Shaping a nanobody against the N-terminal domain of human VPS28

The site on the N-terminal domain of human VPS28 posed a problem of mixed chemistry. Its largely helical surface set aliphatic and aromatic side chains among lysines and carboxylates, so that a binder covering the nonpolar groups also had to accommodate charges that are costly to remove from water. Edits to a nanobody were tried in steps, each made on the best design so far, here called the parent sequence. All structures and effects on binding were computed, not measured.

Target sequence: APGNKPELYEEVKLYKNAREREKYDNMAELFAVVKTMQALEKAYIKDCVSPSEYTAACSRLLVQYKAAFRQVQGSEISSIDEFCRKFRLDCPLAMERIKEDRPITIKD

Starting nanobody: AVQLQASGGGFVQPGGSLRLSCAASGFTSSIYYGGWFRQAPGKEREFVSYIYPSSGTTYYEDSVKGRFTISRDNSKNTVYLQMNSLRAEDTATYYCAARSYYSSSGSGSGFDYWGQGTQVTVSS

Numbering was sequential along each chain, without an antibody scheme.

The first step made Y32H in CDR1 and Y52K in CDR2. Y32 had hydrogen-bonded to target Y44, while Y52 had bonded to target E41 and lain against I45, L93, E96 and I104. Under these edits the predicted interface became far weaker. The binder could not be placed reliably, so a loss of aromatic packing was only a plausible explanation.

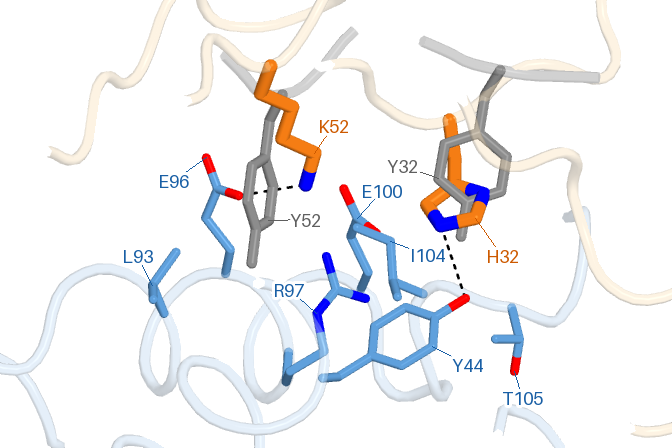
Y52K and Y32H near target Y44, L93, E96 and I104, with old side chains gray, new ones orange and target residues blue. Only one of the repeated predictions is pictured each time, with dashes for its possible hydrogen bonds; a bond that most other predictions lack is treated as absent in the text.

The next step combined S54N in CDR2 with S105L and G110A in CDR3. S54 had grazed target E100, G110 had grazed P51, and S105 had lacked a stable partner. The edits probably improved predicted binding slightly, and were carried forward. L105 rested on target P51, S52 and T105, with a backbone hydrogen bond to S52, while A110 met Y44 and bonded through its backbone to D47. N54 remained free. The added packing may have been partly offset by lost CDR1 hydrogen bonds.

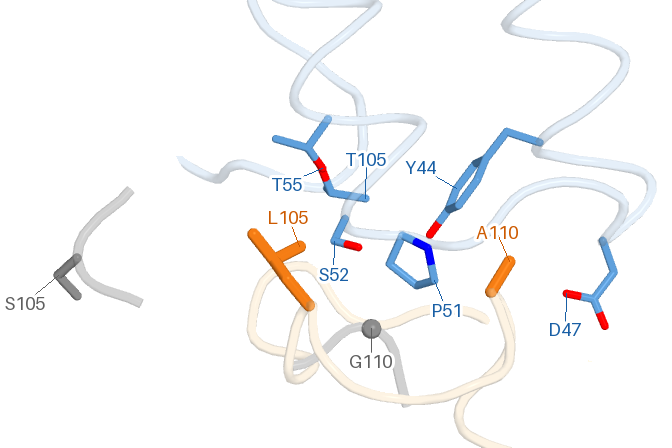
S105L and G110A near target Y44, D47, P51 and T105, with the old binder overlaid on the new pose.

The reversions L105S and A110G removed the side chains lying on target P51 and Y44. The variant was predicted to bind no differently, and the parent sequence stood. The CDR3 contacts faded, but binder S29 and Y32 regained hydrogen bonds to target K107 and Y44, suggesting nearly equivalent arrangements.

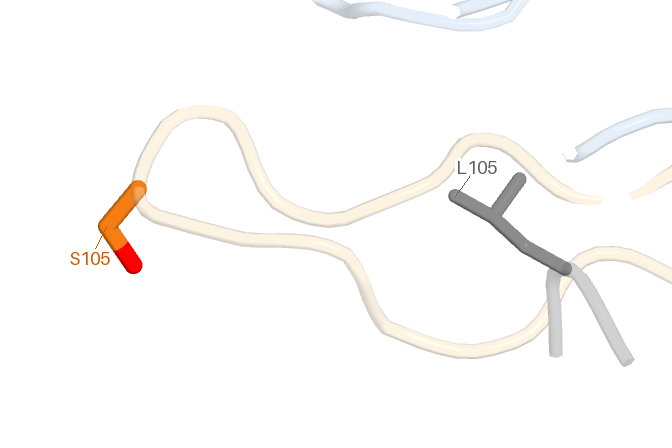
L105S, with the old binder overlaid on the new pose.

Y59E and Y101D replaced a CDR2 ring spanning target K42, I45, K46 and L93 and a CDR3 ring touching K107. Introducing them decreased the predicted affinity. E59 formed a salt bridge with target K42 and D101 stayed against K107, but binder E61 lost its bridge to K46. The new ion pair apparently did not repay the disturbance, though neither edit could be blamed alone.

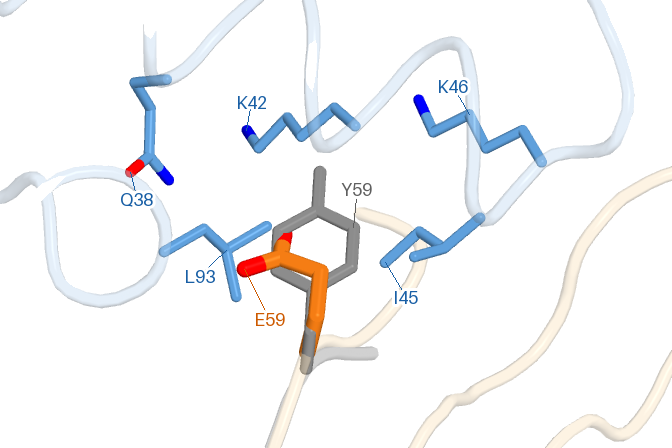
Y59E near target K42, I45, K46 and L93.

Y32F, L105T and S109T followed. Y32 had been disengaged, L105 had covered the patch around target P51, and S109 had hydrogen-bonded to D47. The modelled affinity seemed the same as that of the parent sequence, which was retained. Neither threonine held a contact, but F32 reached target I104 and binder S29 recovered K107, perhaps in compensation.

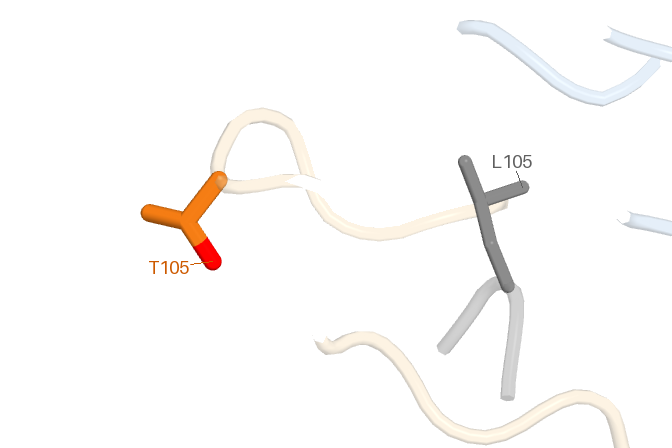
L105T, with the old binder superimposed on the new pose.

Within CDR3, S107V, A110R and F111K altered a serine at the fringe of target P51, the alanine on Y44 and D47, and a ring on I45 and D47. In predicted binding this was probably a step backward. R110 paired with target D47 and bonded to Y44, whereas V107 and K111 found no lasting partner. Lost nonpolar cover on target I45 may have outweighed the salt bridge.

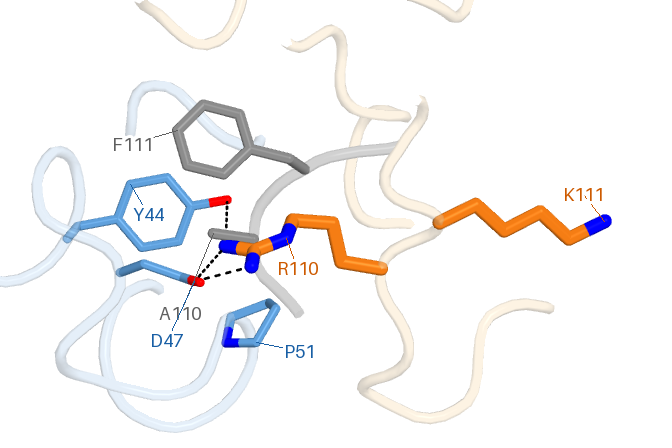
A110R and F111K near target Y44, D47 and P51, with the old binder overlaid on the new pose.

Y32W, Y101W and A110Y enlarged the disengaged Y32, the ring against target K107 and the alanine beside Y44 and D47. The modelled interface became far weaker. W32 stayed free, W101 reached target E100, and Y110 lay across Y44, I45 and I104. The binder shifted and its Y52 lost target E41 and I104, suggesting that the added bulk displaced existing contacts.

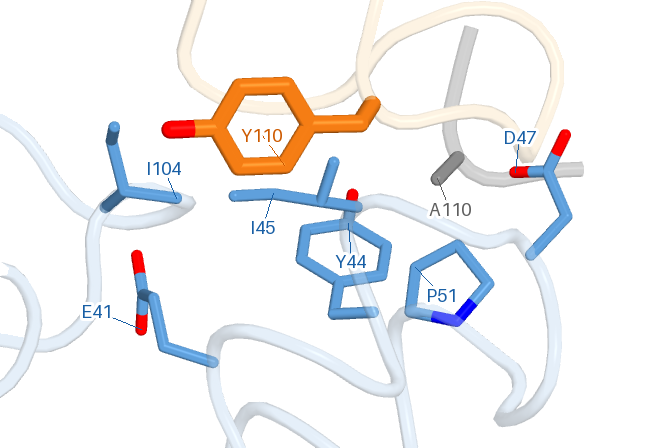
A110Y near target Y44, I45, D47 and I104.

Y101S and F111Y changed the rings lying, respectively, on target K107 and on I45 and D47. The pair improved predicted binding and entered the parent sequence. S101 made no stable contact, while Y111 kept the ring's packing and added a hydrogen bond to the backbone of target I45. A hydroxyl anchoring an already seated ring was a likely benefit, although it was not tested alone.

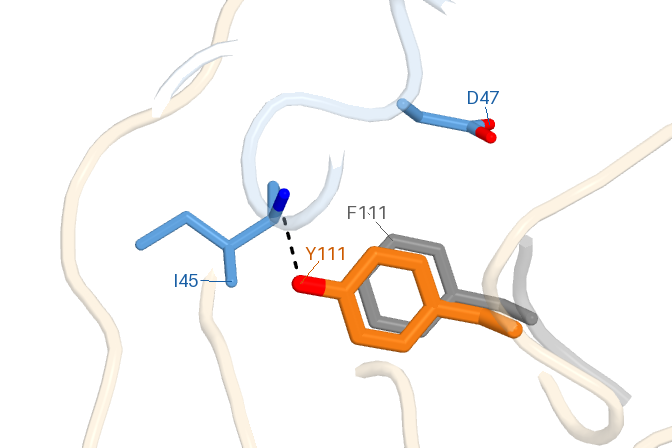
F111Y near target I45 and D47.

S101Y and L105Y put tyrosines in place of the free serine and the leucine on target P51 and T105. This variant was expected to bind no differently and was set aside. Y101 returned to target K107, and Y105 did not settle on the target. This hinted that the preceding gain owed more to binder Y111 than to S101.

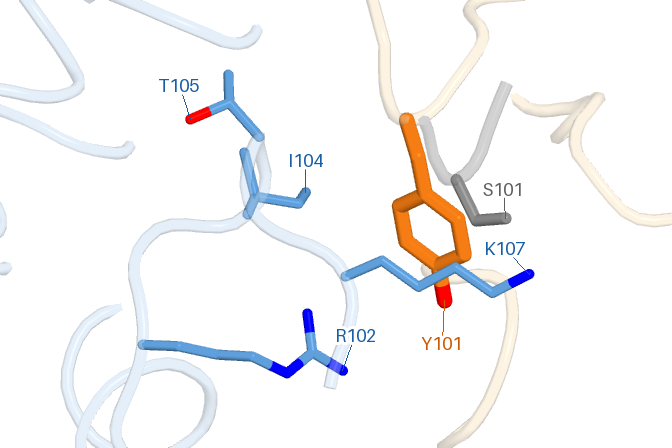
S101Y near target R102, I104, T105 and K107.

Y59I and S101W replaced the tyrosine that bonded to target K42 and covered I45 and L93, together with the free serine. They left the predicted affinity unchanged and were not kept. I59 preserved the contacts with target I45 and L93, and W101 only brushed K107. Nonpolar contact at binder position 59 thus seemed more useful than the hydroxyl.

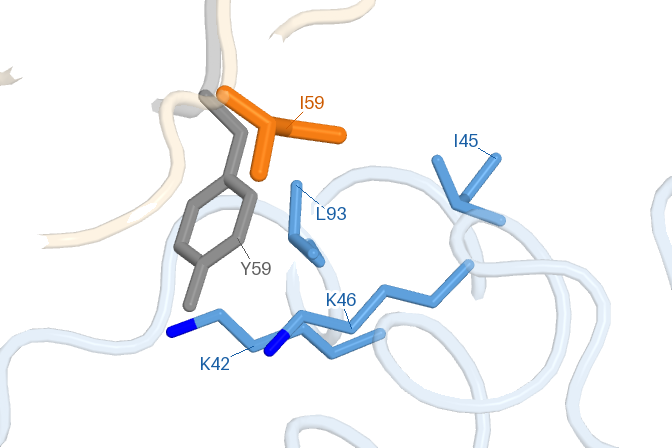
Y59I near target K42, I45 and L93.

The next step paired Y52N with A110Y. Y52 had bonded to target E41 and touched L93, E96 and I104, while A110 had sat against Y44 and D47. The computed affinity was far lower than that of the parent sequence. N52 bonded to target E96 without replacing the ring's packing. Y110 spread over target Y44, I45 and I104, while binder F37 and Y111 lost D47. Both a gap at position 52 and crowding at 110 were plausible causes.

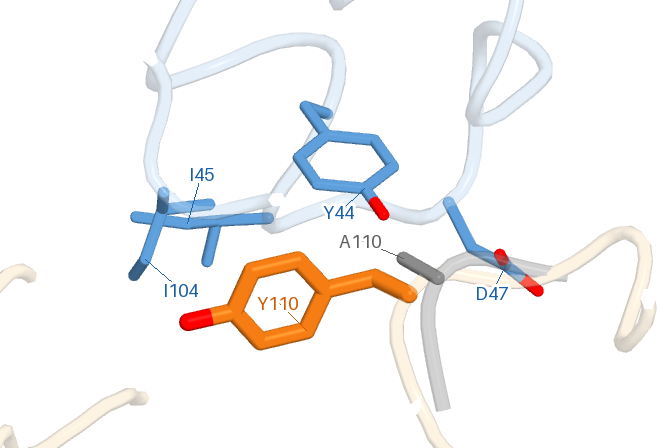
A110Y beside target Y44, I45, D47 and I104.

T57Y and Y111N altered a CDR2 threonine hydrogen-bonded to target E96 and the tyrosine seated on I45 and D47. For predicted binding this was a large setback. Y57 touched target P92, L93 and E96 without the hydrogen bond, and N111 offered only a backbone bond to D47. New packing at one position apparently could not replace the fitted contacts surrendered at both.

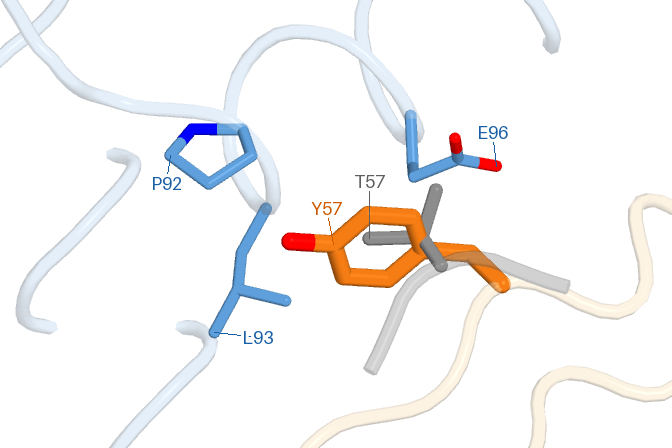
T57Y near target P92, L93 and E96.

Y32E and R99L changed the disengaged CDR1 tyrosine and a CDR3 arginine bonded to the backbone of target I104. The predicted interface became neither stronger nor weaker, and the parent sequence stood. E32 formed a salt bridge with target K107, and L99 lay on Y44 and I104. The arginine therefore appeared replaceable, at least in this pairing.

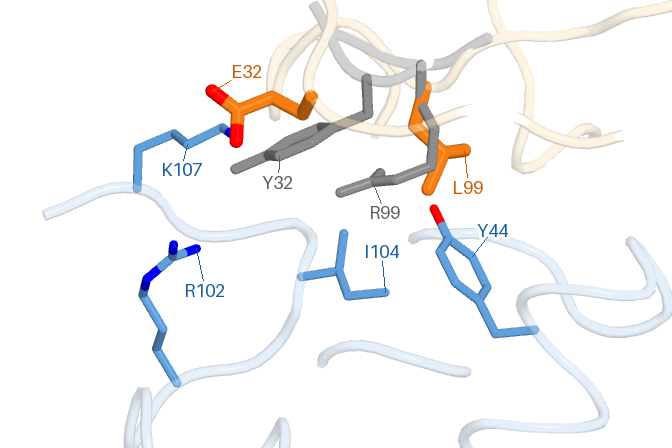
R99L and Y32E near target Y44, I104 and K107.

Y32S and L105D removed the same tyrosine and the leucine on target P51 and T105. They probably made no difference to modelled binding and were not adopted. Neither new residue held the target, but binder R99 and Y102 gained contacts, suggesting that CDR3 could adjust to the loss.

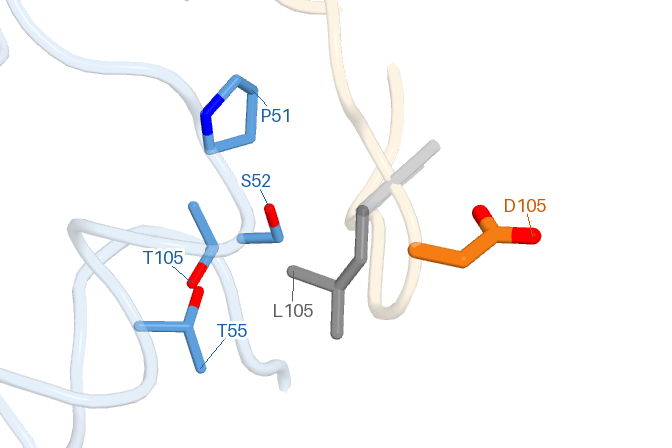
L105D near target P51, S52, T55 and T105.

Y32S was then combined with Y102S and L105Y, which replaced a ring on target K107 and that same leucine. The variant was predicted to bind about as well, leaving the parent sequence in place. S32 was free, S102 skimmed target K107, and Y105 met I106. A new bond from binder S103 to the backbone of target T105 may have helped to balance the exchange.

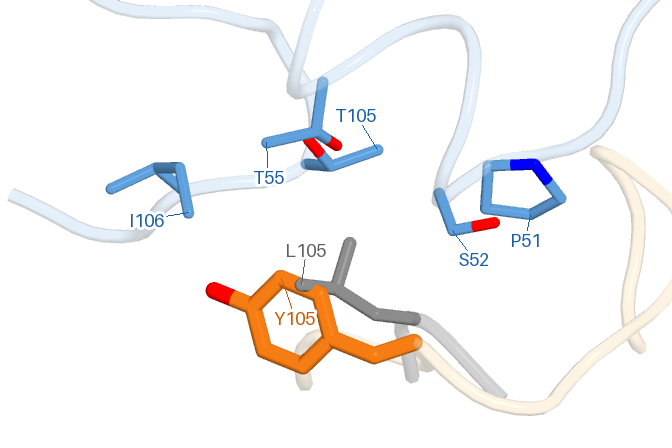
L105Y near target P51, T105 and I106.

Y59E, R99T and S109Y each replaced a hydrogen-bonding residue, the respective partners being target K42, the I104 backbone and D47. Introducing them greatly decreased the predicted affinity. No reliable placement emerged, so contacts could not explain the result, although disturbing several polar anchors together may have been too costly.

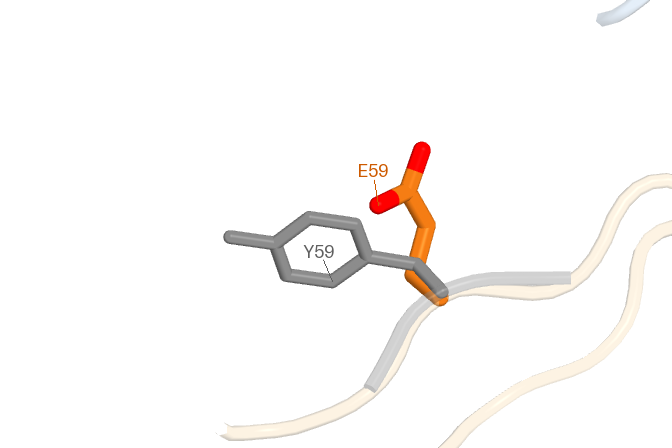
Y59E, with the old binder overlaid on the new pose.

Y32S and P53M changed CDR1 and CDR2 residues that both lacked stable target contacts. The modelled affinity was higher than that of the parent sequence, and both were carried forward. S32 only grazed target I104 and M53 stayed unengaged, but binder Y33 now bonded to Y44 and lay against Y44 and I104, while binder Y52 released E41 and L93. The effect was presumably indirect, with removal of a ring and a proline letting the loops resettle.

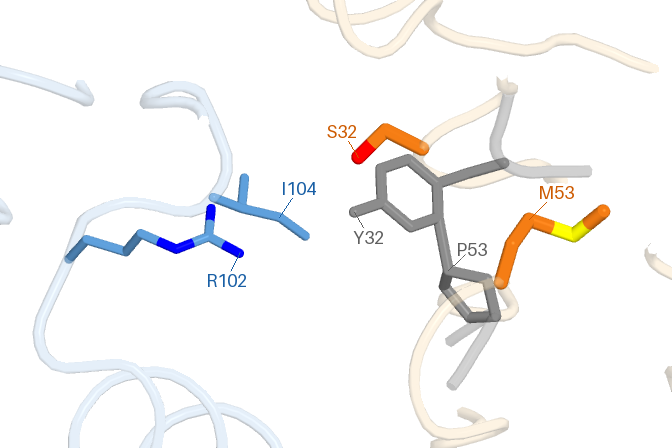
Y32S and P53M near target R102 and I104.

M53P, L105S and Y111F reverted the free methionine, the leucine on target P51, S52, T55 and T105, and the tyrosine bonded to the I45 backbone. In predicted binding this was a large loss. P53 and S105 held no contacts, F111 kept its packing without the hydrogen bond, and binder Y33 left target Y44 and I104. S32 was evidently insufficient to maintain the arrangement, although the cost could not be divided among the reversions.

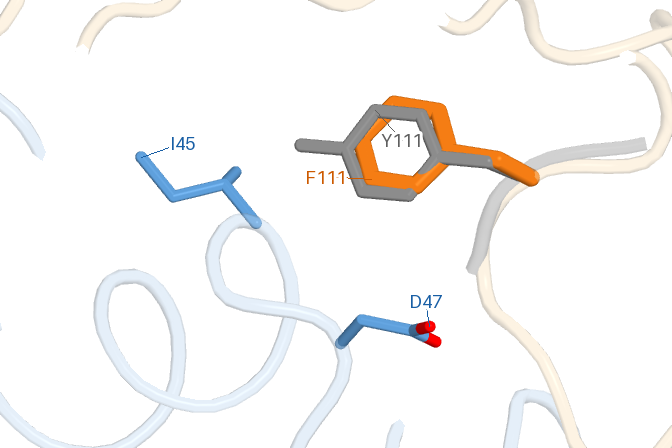
Y111F near target I45 and D47.

Y59E, S107W and S109H replaced the tyrosine on target K42, I45 and L93, the serine skirting P51 and the serine bonded to D47. The predicted interface became neither stronger nor weaker, and the edits were not retained. E59 paired with target K42 while still touching I45 and L93, H109 kept the bond to D47, and W107 remained peripheral. Each seemed to preserve its predecessor's role, so glutamate at 59 was tolerable in this setting.

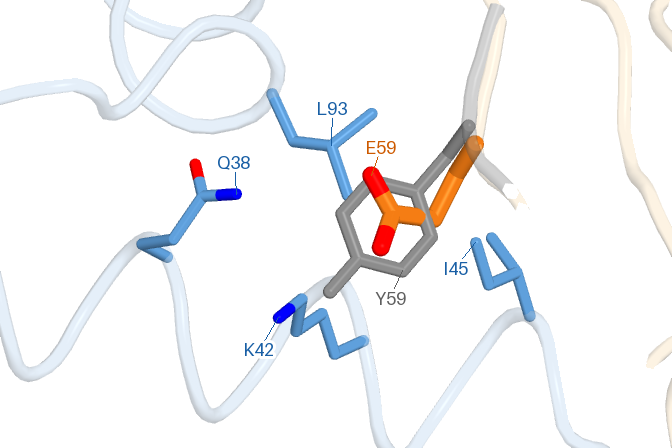
Y59E near target Q38, K42, I45 and L93.

The best design overall carried Y32S, P53M, S54N, Y101S, S105L, G110A and F111Y. It was predicted to bind far better than the start, through a confidently modelled interface.

Final nanobody: AVQLQASGGGFVQPGGSLRLSCAASGFTSSISYGGWFRQAPGKEREFVSYIYMNSGTTYYEDSVKGRFTISRDNSKNTVYLQMNSLRAEDTATYYCAARSSYSSLGSGSAYDYWGQGTQVTVSS

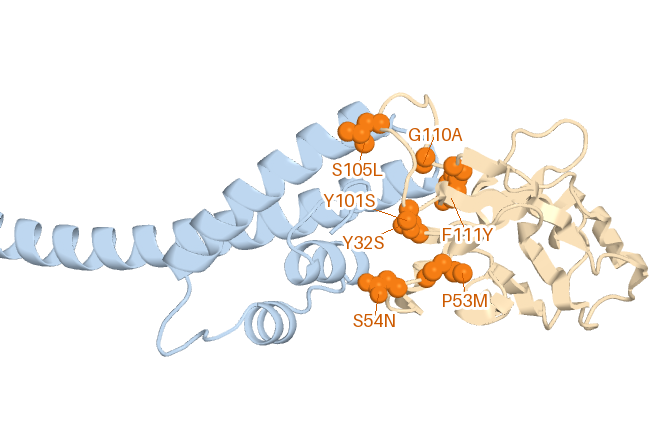
The final complex, with the target pale blue, the binder pale orange and side chains that differ from the start as orange spheres.

Taken together, the predictions favored aromatic cover over target Y44, I45, L93 and I104, supplied by binder Y33, F47, Y50, Y52, Y59 and Y111. Around it they favored polar partners, with binder S55 and T57 meeting target E96, N54 meeting E100, E61 meeting K46, and R45 and S109 meeting D47. The preferred binder had a small residue at 110, a tyrosine at 111 able to reach the target backbone, and S32 with M53, a pair that appeared to bring Y33 into play. Leucine at 105 covered the patch around target P51 but was often replaceable, and positions 59 and 101 accepted varied side chains in some combinations. The changes to avoid, all seen only alongside other edits, were bulk at 110, loss of the ring at 52 or 111, and new salt bridges gained at the expense of established packing.